Side-chain chemistry at a nanobody interface with a DUF932 domain-containing protein

The site on this DUF932 domain-containing protein poses a problem of mixed chemistry. Acidic and hydroxyl-bearing side chains lie among aromatic and aliphatic ones, on a surface built from helices and adjoining loops. A binder has to cover the nonpolar groups while compensating any polar group that it takes away from water. The binder here is a nanobody of 114 residues, numbered sequentially along its chain rather than by an antibody convention. All structures and binding effects are computational estimates that only experiment could confirm.

Target sequence: MPKWLVRLEGEKFDLEDLPSLLCSPKHTVIEEDGLYYLESSDFDSLGSAYEVREHAIAIIKMLNGAMKLYIPSFRGVYEGGVTMIEEDGRRHHYVYLEGSIELRSKVSANLTVTTSNNTQQTDSLPSTIESWISLAKADTAVADALHFFRENTWISLYKVYEIISGDVGGQQAIIKKGWATKHSLSRFTQTAQSKAALGDLARHAANKFKPPAQPMSIQEAESLVRGIMLSWLSSKT

Starting nanobody: QVQLVESGGGLVQAEGSLRLSCLVSGDTSGAVIMGWYRQAPGKQREFVARITNKGILSYADSVRGRFTISKDNSKKTLYLQMGSLQPEDTAVYYCRLIVLGEYWGQGTQVTVSS

The two are predicted to dock like this:
Amino acid sequence: MPKWLVRLEGEKFDLEDLPSLLCSPKHTVIEEDGLYYLESSDFDSLGSAYEVREHAIAIIKMLNGAMKLYIPSFRGVYEGGVTMIEEDGRRHHYVYLEGSIELRSKVSANLTVTTSNNTQQTDSLPSTIESWISLAKADTAVADALHFFRENTWISLYKVYEIISGDVGGQQAIIKKGWATKHSLSRFTQTAQSKAALGDLARHAANKFKPPAQPMSIQEAESLVRGIMLSWLSSKT
Amino acid sequence: QVQLVESGGGLVQAEGSLRLSCLVSGDTSGAVIMGWYRQAPGKQREFVARITNKGILSYADSVRGRFTISKDNSKKTLYLQMGSLQPEDTAVYYCRLIVLGEYWGQGTQVTVSS
């Protein structure tokens, strides 16, 4: 049975943390000679590099959201090609151009090296990152919230708040659960709505809305929304 | 809250040695990774060494064999023993802790003269 690896690309600082945070039988990140690869048991049932790539892109999207929530300085990683390793160690590399054009390169004969070490790790508890990926697979609201959170814009943070608010029964539910204060949420929503209104007004008219008395910075907003997200995800596990 | 305080930096001759310390205070339950990073003037911050909660050690290629990371749980201290220092090791050295989120110390300057 062939083994599938998906190259991960991105900033070295982001990539370096992944092997320590994703090392379960479900998903493993391995490092070989300064290059990083995603391995997943989900790939075992797939029959083509294209299927593996499409599945990996979905995993990477959820991974990026989970990692940004876990480590706020995380910028993100992306798919950099698919490698199939045959039982005899021959490698086939598949590179995809913008627009999903598949290119296959020849494989070096006599190469039997594999660096995967994931088969010996069988923790009974998933990592925080893996738990959040599993929630995102099972719950569209979680997947959407993780997606929007990583963009770190006023619009995207407001969408995250709206998703969570809708899931738990409104702003008052968030306050009652103690996930945020009424004051902090009021500052956030007033500032976010002012920013959104200004964006719309830039196409139509100017200066119809006053800024809130105590506007919130984007850094404060990210911190508030992150705290709410962490509490919300904890309530689902 | 978690706080990290680095110490042990300073001026040292080439081929000399230093030991950096990182005192950790606050709630560190759930810590996954502890490590050292450095930033030379005009360069990006780079990985030096790490130790995981399972005791797995990792080193950057540029320091492997010369530097040793260790920790003393009773003193809540992370160490970086630096040997065979070269001028290229001149940087501000930072301690890093990954729990839920990440924490950094303020840094300690290491200067290696020729």

In the starting model, the nanobody's CDR3 lies against the target's Tyr70, Ile71, Ser73, Trp132 and Leu230. CDR1, CDR2, the base of CDR3 and framework aromatics meet the helical stretch bearing the target's Phe13, Asp17, Ser20 and Leu21. Each candidate is made from, and compared with, the current lead, which is initially this design.

The first candidate has methionine in place of Gly101, a CDR3 residue whose backbone hydrogen-bonds to the backbone of the target's Tyr70. In this binder, the edit is predicted to reduce binding sharply. No reliable pose emerges. Glycine may be what allows the two main chains to approach so closely.

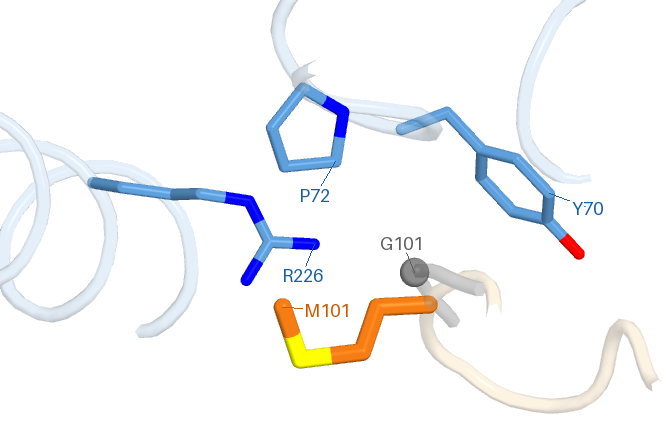
Methionine in place of Gly101, laid onto the earlier pose near the target's Tyr70, Pro72 and Arg226, with the old side chain gray, the new one orange and target residues blue. Throughout, dashed lines are the polar contacts of just the one model drawn; the discussion ignores those that don't recur across predictions.

The next puts phenylalanine in place of Leu100, which rests against the target's Tyr70, Trp132 and Leu230. Taken alone, this variant may well bind far less tightly than the current lead, according to the prediction. Its placement is uncertain, but a flat, rigid ring plausibly fits this nonpolar cluster less well than branched leucine.

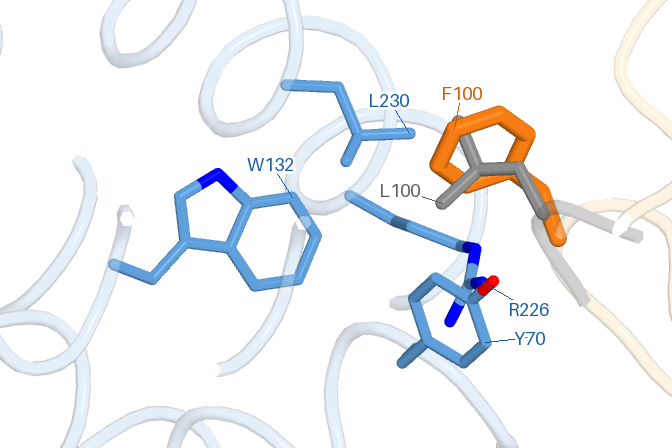
Phenylalanine in place of Leu100, with the target's Tyr70, Trp132, Arg226 and Leu230.

Tyrosine in place of the same Leu100 is then paired with glutamate in place of Arg50, the CDR2 residue that forms a salt bridge with the target's Asp17. As a result of these edits, predicted affinity decreases. The model offers no dependable pose. Charge repulsion and a misfitting ring are both possible causes, and the pairing cannot separate them.

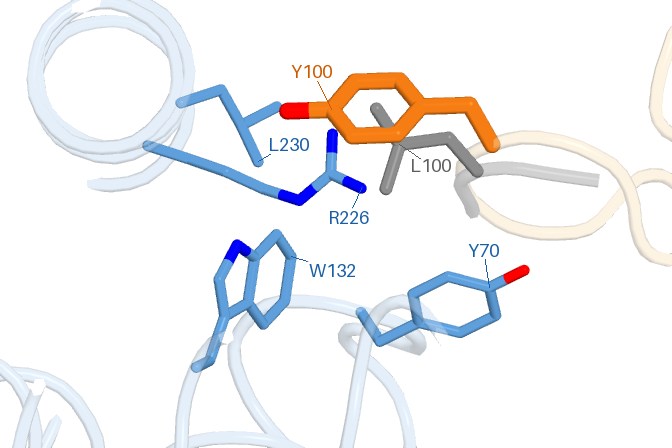
Tyrosine in place of Leu100, laid onto the earlier pose near the target's Tyr70, Trp132 and Leu230.

Another candidate combines tyrosine in place of Arg50, the partner of the target's Asp17, with threonine in place of Val32, which touches the target's Leu21 from CDR1. Following these edits, the binder is expected to bind much more weakly. The complex is unresolved, so either the lost charge or the added polarity beside a leucine could be responsible.

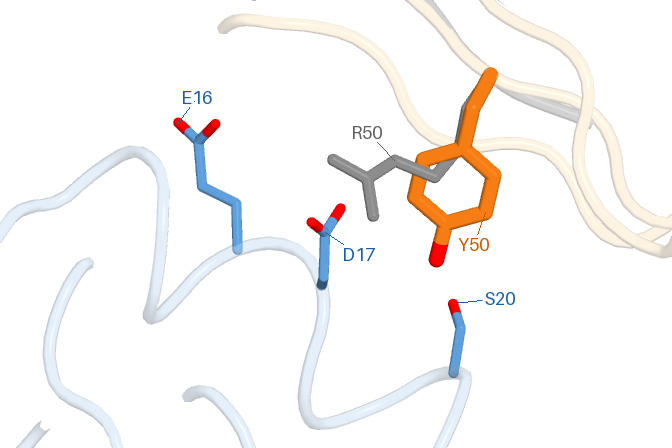
Tyrosine in place of Arg50, laid onto the earlier pose near the target's Glu16, Asp17 and Ser20.

In CDR2, aspartate goes in place of Thr52, which only grazes the target's Ser20. The mutant shows enhanced binding in the prediction and becomes the current lead. Asp52 is also only marginally in contact with Ser20, while the binder's Ile33 now reaches the target's Asp17. A small adjustment of the loops may contribute, though the contacts do not clearly explain the gain.

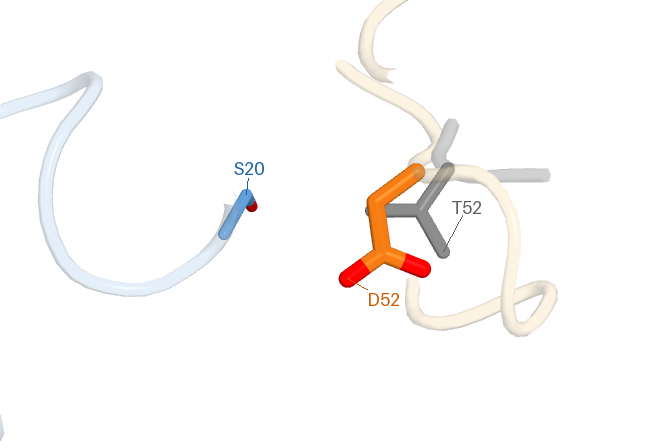
Aspartate in place of Thr52, beside the target's Ser20.

With Asp52 carried forward, leucine is tried in place of Gly101, the backbone partner of the target's Tyr70. If this edit is engineered into the binder, the target is predicted to find it a far looser partner. As with methionine, no trustworthy pose results, which suggests little room for a side chain here.

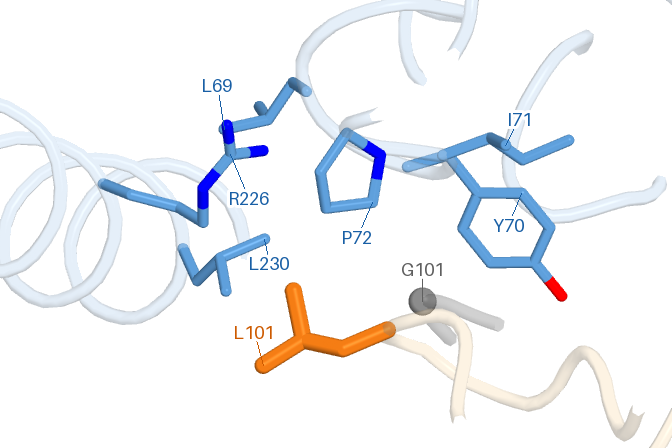
Leucine in place of Gly101, with the target's Tyr70, Ile71, Pro72 and Arg226.

Asparagine in place of Gly101 comes next, together with glutamate in place of Arg50. In the current lead, the glycine retains its bond to the target's Tyr70, and the arginine pairs with the target's Asp17, leans on Glu16 and hydrogen-bonds to the Glu16 backbone. In this binder, the two edits greatly reduce computed binding. The pose is undetermined. The result agrees with a need for glycine, although the charge reversal may share the blame.

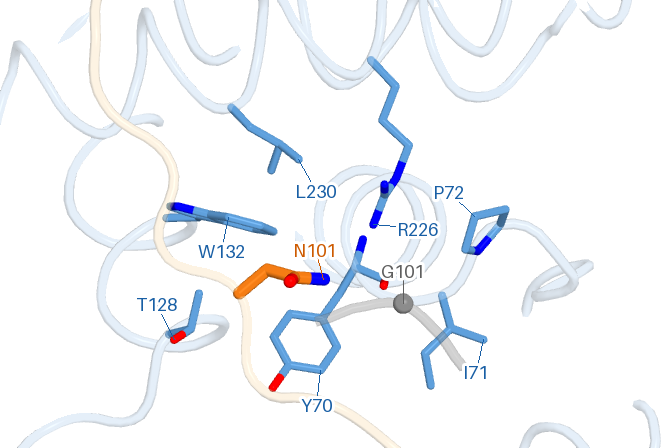
Asparagine in place of Gly101, laid onto the earlier pose near the target's Tyr70, Ile71 and Pro72.

A CDR1 candidate has leucine in place of Ile33, which lies against the target's Asp17 and Ser20. Taken alone, this variant is predicted to bind about as tightly as the current lead, which is retained. Leu33 keeps the Ser20 contact but not the one with Asp17, and the binder's Arg50 no longer leans on the target's Glu16. Those contacts appear to matter little.

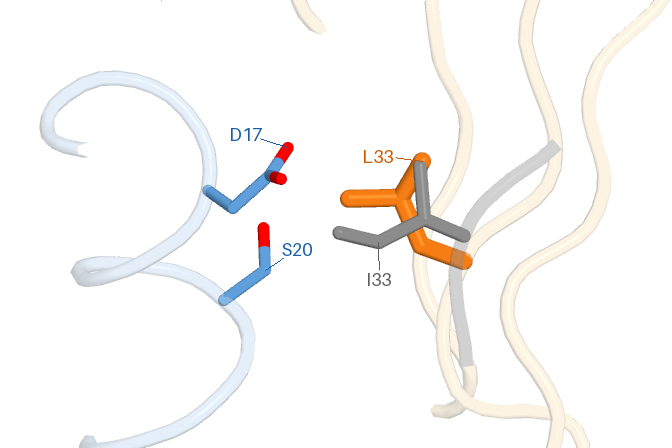
Leucine in place of Ile33, with the target's Asp17 and Ser20.

At the base of CDR3, glutamate goes in place of Arg96, which both covers the target's Phe13 and forms a salt bridge with Asp17. As a result, predicted affinity falls steeply. No convincing complex is obtained; the edit probably turns an attraction to Asp17 into a repulsion.

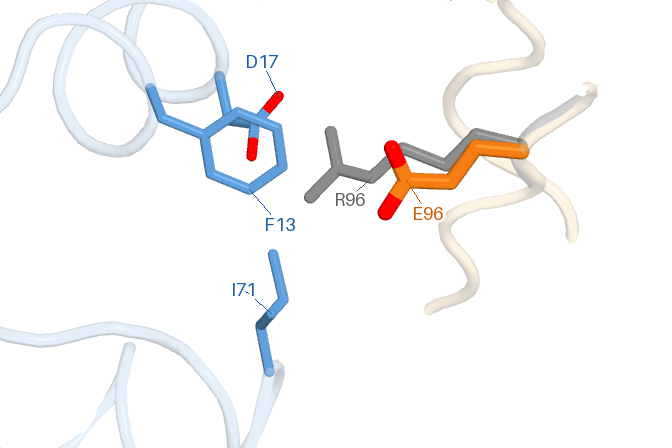
Glutamate in place of Arg96, laid onto the earlier pose near the target's Phe13, Asp17 and Ile71.

Further along CDR3, valine is tried in place of Ile98, which sits against the target's Tyr70 and Ile71. Following this edit, the modelled binder holds the target more strongly, and it becomes the current lead. Val98 keeps both contacts, and the binder's Asp52 gains a hydrogen bond to the target's Ser20. Removing one carbon may let the nanobody seat itself slightly differently. Its Arg50 loses the salt bridge with Asp17 and its side-on contact with Glu16, so that bridge is evidently dispensable here.

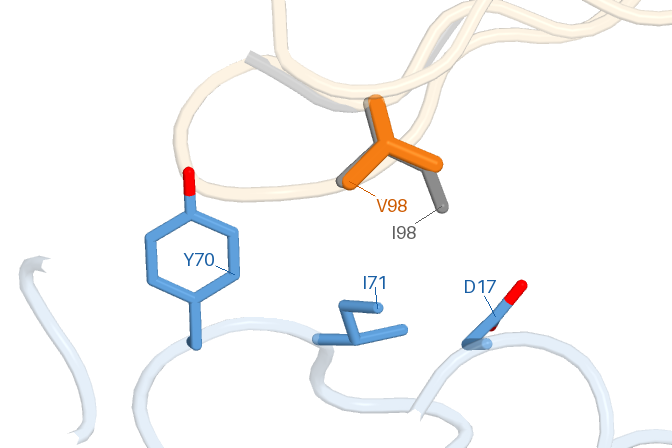
Valine in place of Ile98, with the target's Asp17, Tyr70 and Ile71.

On the lead carrying Asp52 and Val98, lysine goes in place of Arg96, which still engages the target's Phe13 and Asp17. Predicted binding of the mutant is greatly diminished. It has no well-defined pose. Since the charge is preserved, the position seems to need arginine's flat guanidinium group, which can lie against a ring while bonding to a carboxylate.

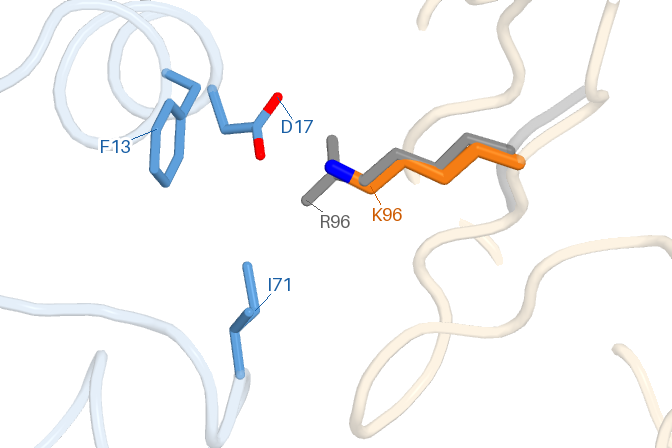
Lysine in place of Arg96, with the target's Phe13, Asp17 and Ile71.

The following candidate has tyrosine in place of both Ile33, which touches the target's Asp17 and Ser20, and Arg96, which touches Phe13 and Asp17. With these edits built in, the target is expected to find the binder a much looser partner. The model cannot place it reliably. Losing Arg96 could suffice, so tyrosine at position 33 cannot be judged separately.

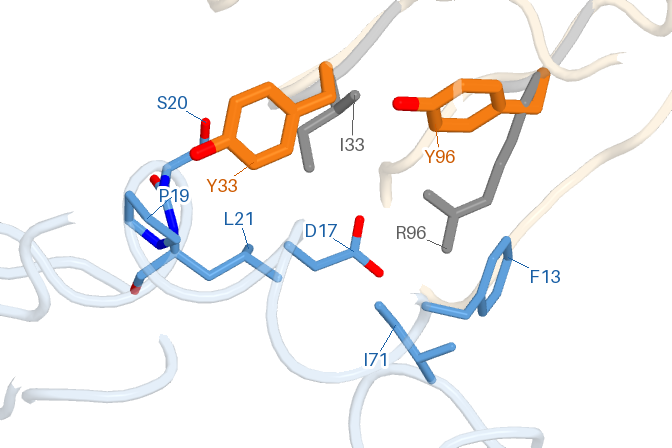
Tyrosines in place of Ile33 and Arg96, laid onto the earlier pose near the target's Phe13, Asp17, Ser20 and Leu21.

Isoleucine in place of Val32 is next combined with valine in place of Leu100. In the current lead, Val32 meets the target's Ser20 and Leu21, while Leu100 contacts Tyr70, Trp132 and Leu230 and makes a backbone hydrogen bond to Tyr70. In this binder, the pair is predicted to reduce binding severely. Ile32 keeps its partners, but Val100 loses Trp132 and the backbone bond, and the binder's Asp52 loses its bond to Ser20. Valine may be too short for the cluster, though neither edit is tested alone.

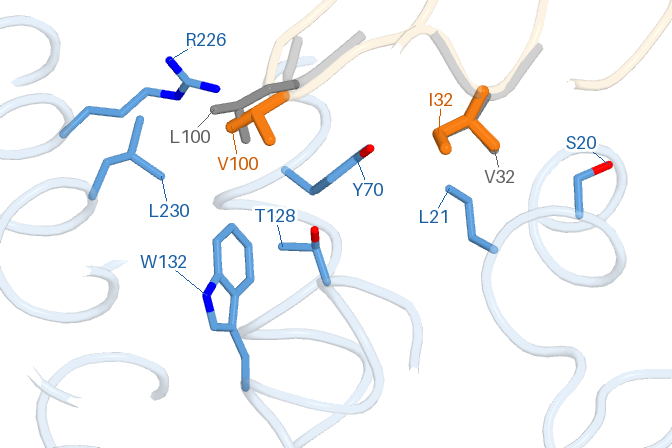
Valine in place of Leu100 and isoleucine in place of Val32, with the target's Ser20, Leu21, Tyr70, Trp132 and Leu230.

Lysine in place of Arg96, the partner of the target's Phe13 and Asp17, returns alongside leucine in place of Val99, a CDR3 residue that now only brushes the target's Tyr70. This variant may well bind far less tightly than the current lead, by the computed estimate. Lys96 keeps the salt bridge but leaves Phe13, and Leu99 remains peripheral. New framework contacts, from Tyr37 to the target's Glu16 and from Arg45 to Phe13, do not compensate. As lysine alone gives a similar loss, a salt bridge by itself seems insufficient.

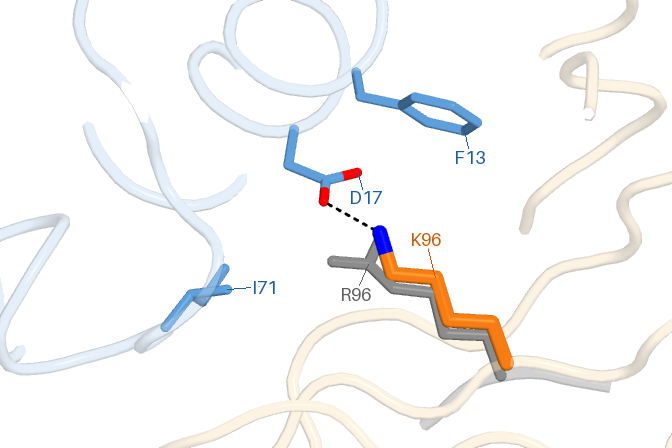
Lysine in place of Arg96, with the target's Phe13, Asp17 and Ile71.

Tyrosine in place of Leu100 is now examined singly, removing the side chain that meets the target's Tyr70, Trp132 and Leu230. As a result of this edit, modelled affinity decreases. Tyr100 retains its contact and backbone bond with Tyr70 but trades Trp132 and Leu230 for the target's Thr128. The binder also loses Asp52's bond to Ser20 and Arg96's contact with Phe13. The ring apparently cannot occupy the space that leucine fills.

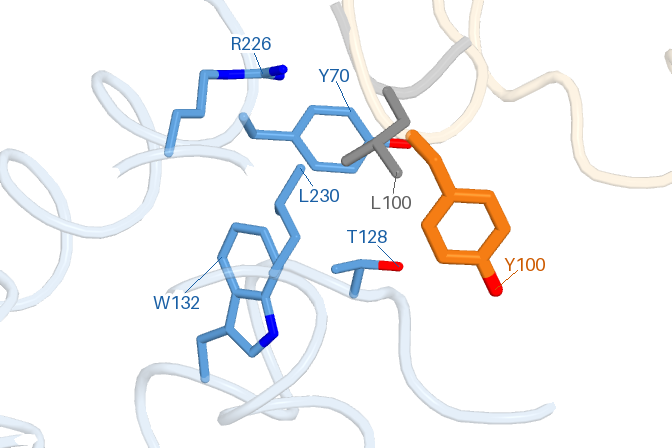
Tyrosine in place of Leu100, with the target's Tyr70, Thr128, Trp132 and Leu230.

Back in CDR2, asparagine goes in place of Asp52, which hydrogen-bonds to the target's Ser20. Following this edit, the binder is predicted to bind more weakly. Asn52 rests on Ser20 and bonds to its backbone instead. The binder's Val32 exchanges Ser20 for the target's Tyr70, Ile33 gains Leu21, and Arg50 regains its side-on contact with Glu16. Aspartate thus outperforms both neutral residues tried, perhaps because a carboxylate is the stronger acceptor for a serine hydroxyl.

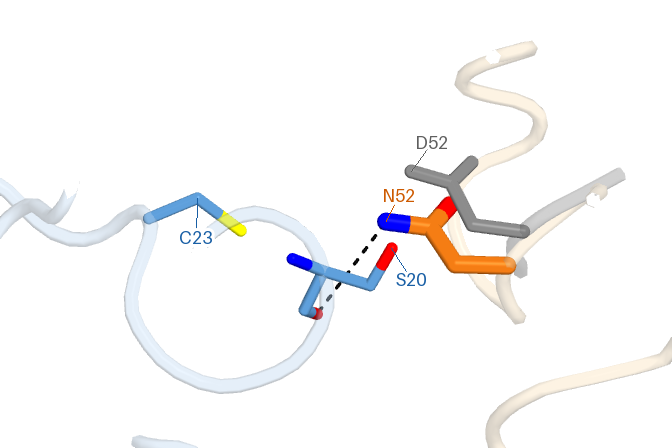
Asparagine in place of Asp52, with the target's Ser20 and Cys23.

A further candidate has arginine in place of Lys54 in CDR2 and glutamine in place of Val99; the old residues make only glancing contact with the target's Cys23 and Tyr70, respectively. The double mutant shows enhanced predicted binding and becomes the current lead. Arg54 settles against Cys23, the binder's Asp52 adds close contact with Ser20, and Gln99 stays marginal. Arginine's longer reach is a plausible explanation, but the credit cannot be divided between the edits.

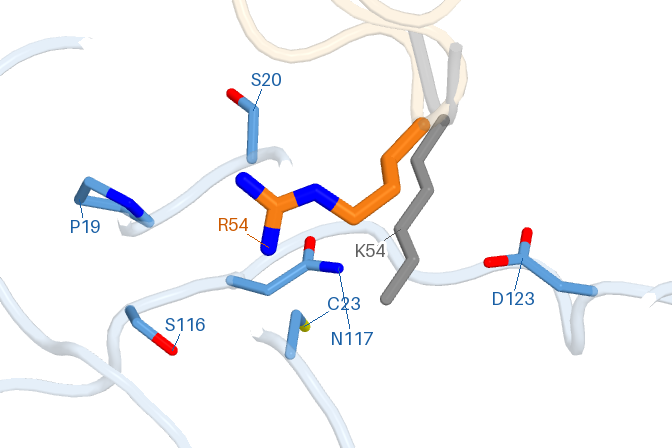
Arginine in place of Lys54, with the target's Pro19, Ser20 and Cys23.

This candidate is the best overall. It carries Asp52, Arg54, Val98 and Gln99, has a confidently modelled interface, and is predicted to bind far better than the starting design.

Final nanobody: QVQLVESGGGLVQAEGSLRLSCLVSGDTSGAVIMGWYRQAPGKQREFVARIDNRGILSYADSVRGRFTISKDNSKKTLYLQMGSLQPEDTAVYYCRLVQLGEYWGQGTQVTVSS

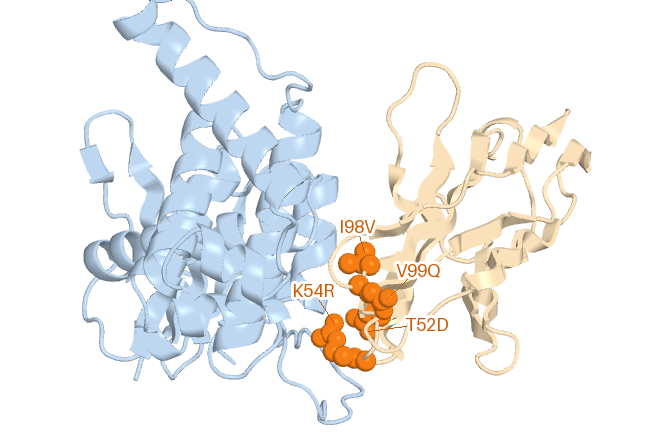
The whole final complex, with the target pale blue, the binder pale orange and the side chains that differ from the start as orange spheres.

Against this target, the predictions favor an interface carried by three CDR3 positions. Arginine at 96 serves both the target's Phe13 and Asp17, leucine at 100 fits among Tyr70, Trp132 and Leu230, and glycine at 101 pairs with the backbone of Tyr70. Around them, the predictions prefer compact valine at 98 and aspartate at 52 facing the target's Ser20. They accept either isoleucine or leucine at 33, and support arginine at 54 and glutamine at 99 as a pair. The binder's Tyr37 and Trp104 on Phe13, and its Glu102 at Ile71 and Ser73, remain untested, while Val32 and Arg50 are never edited alone. The choices to avoid, on these predictions, are a side chain at 101, a ring or probably a shorter branch at 100, and replacement of Arg96, even by another positive charge.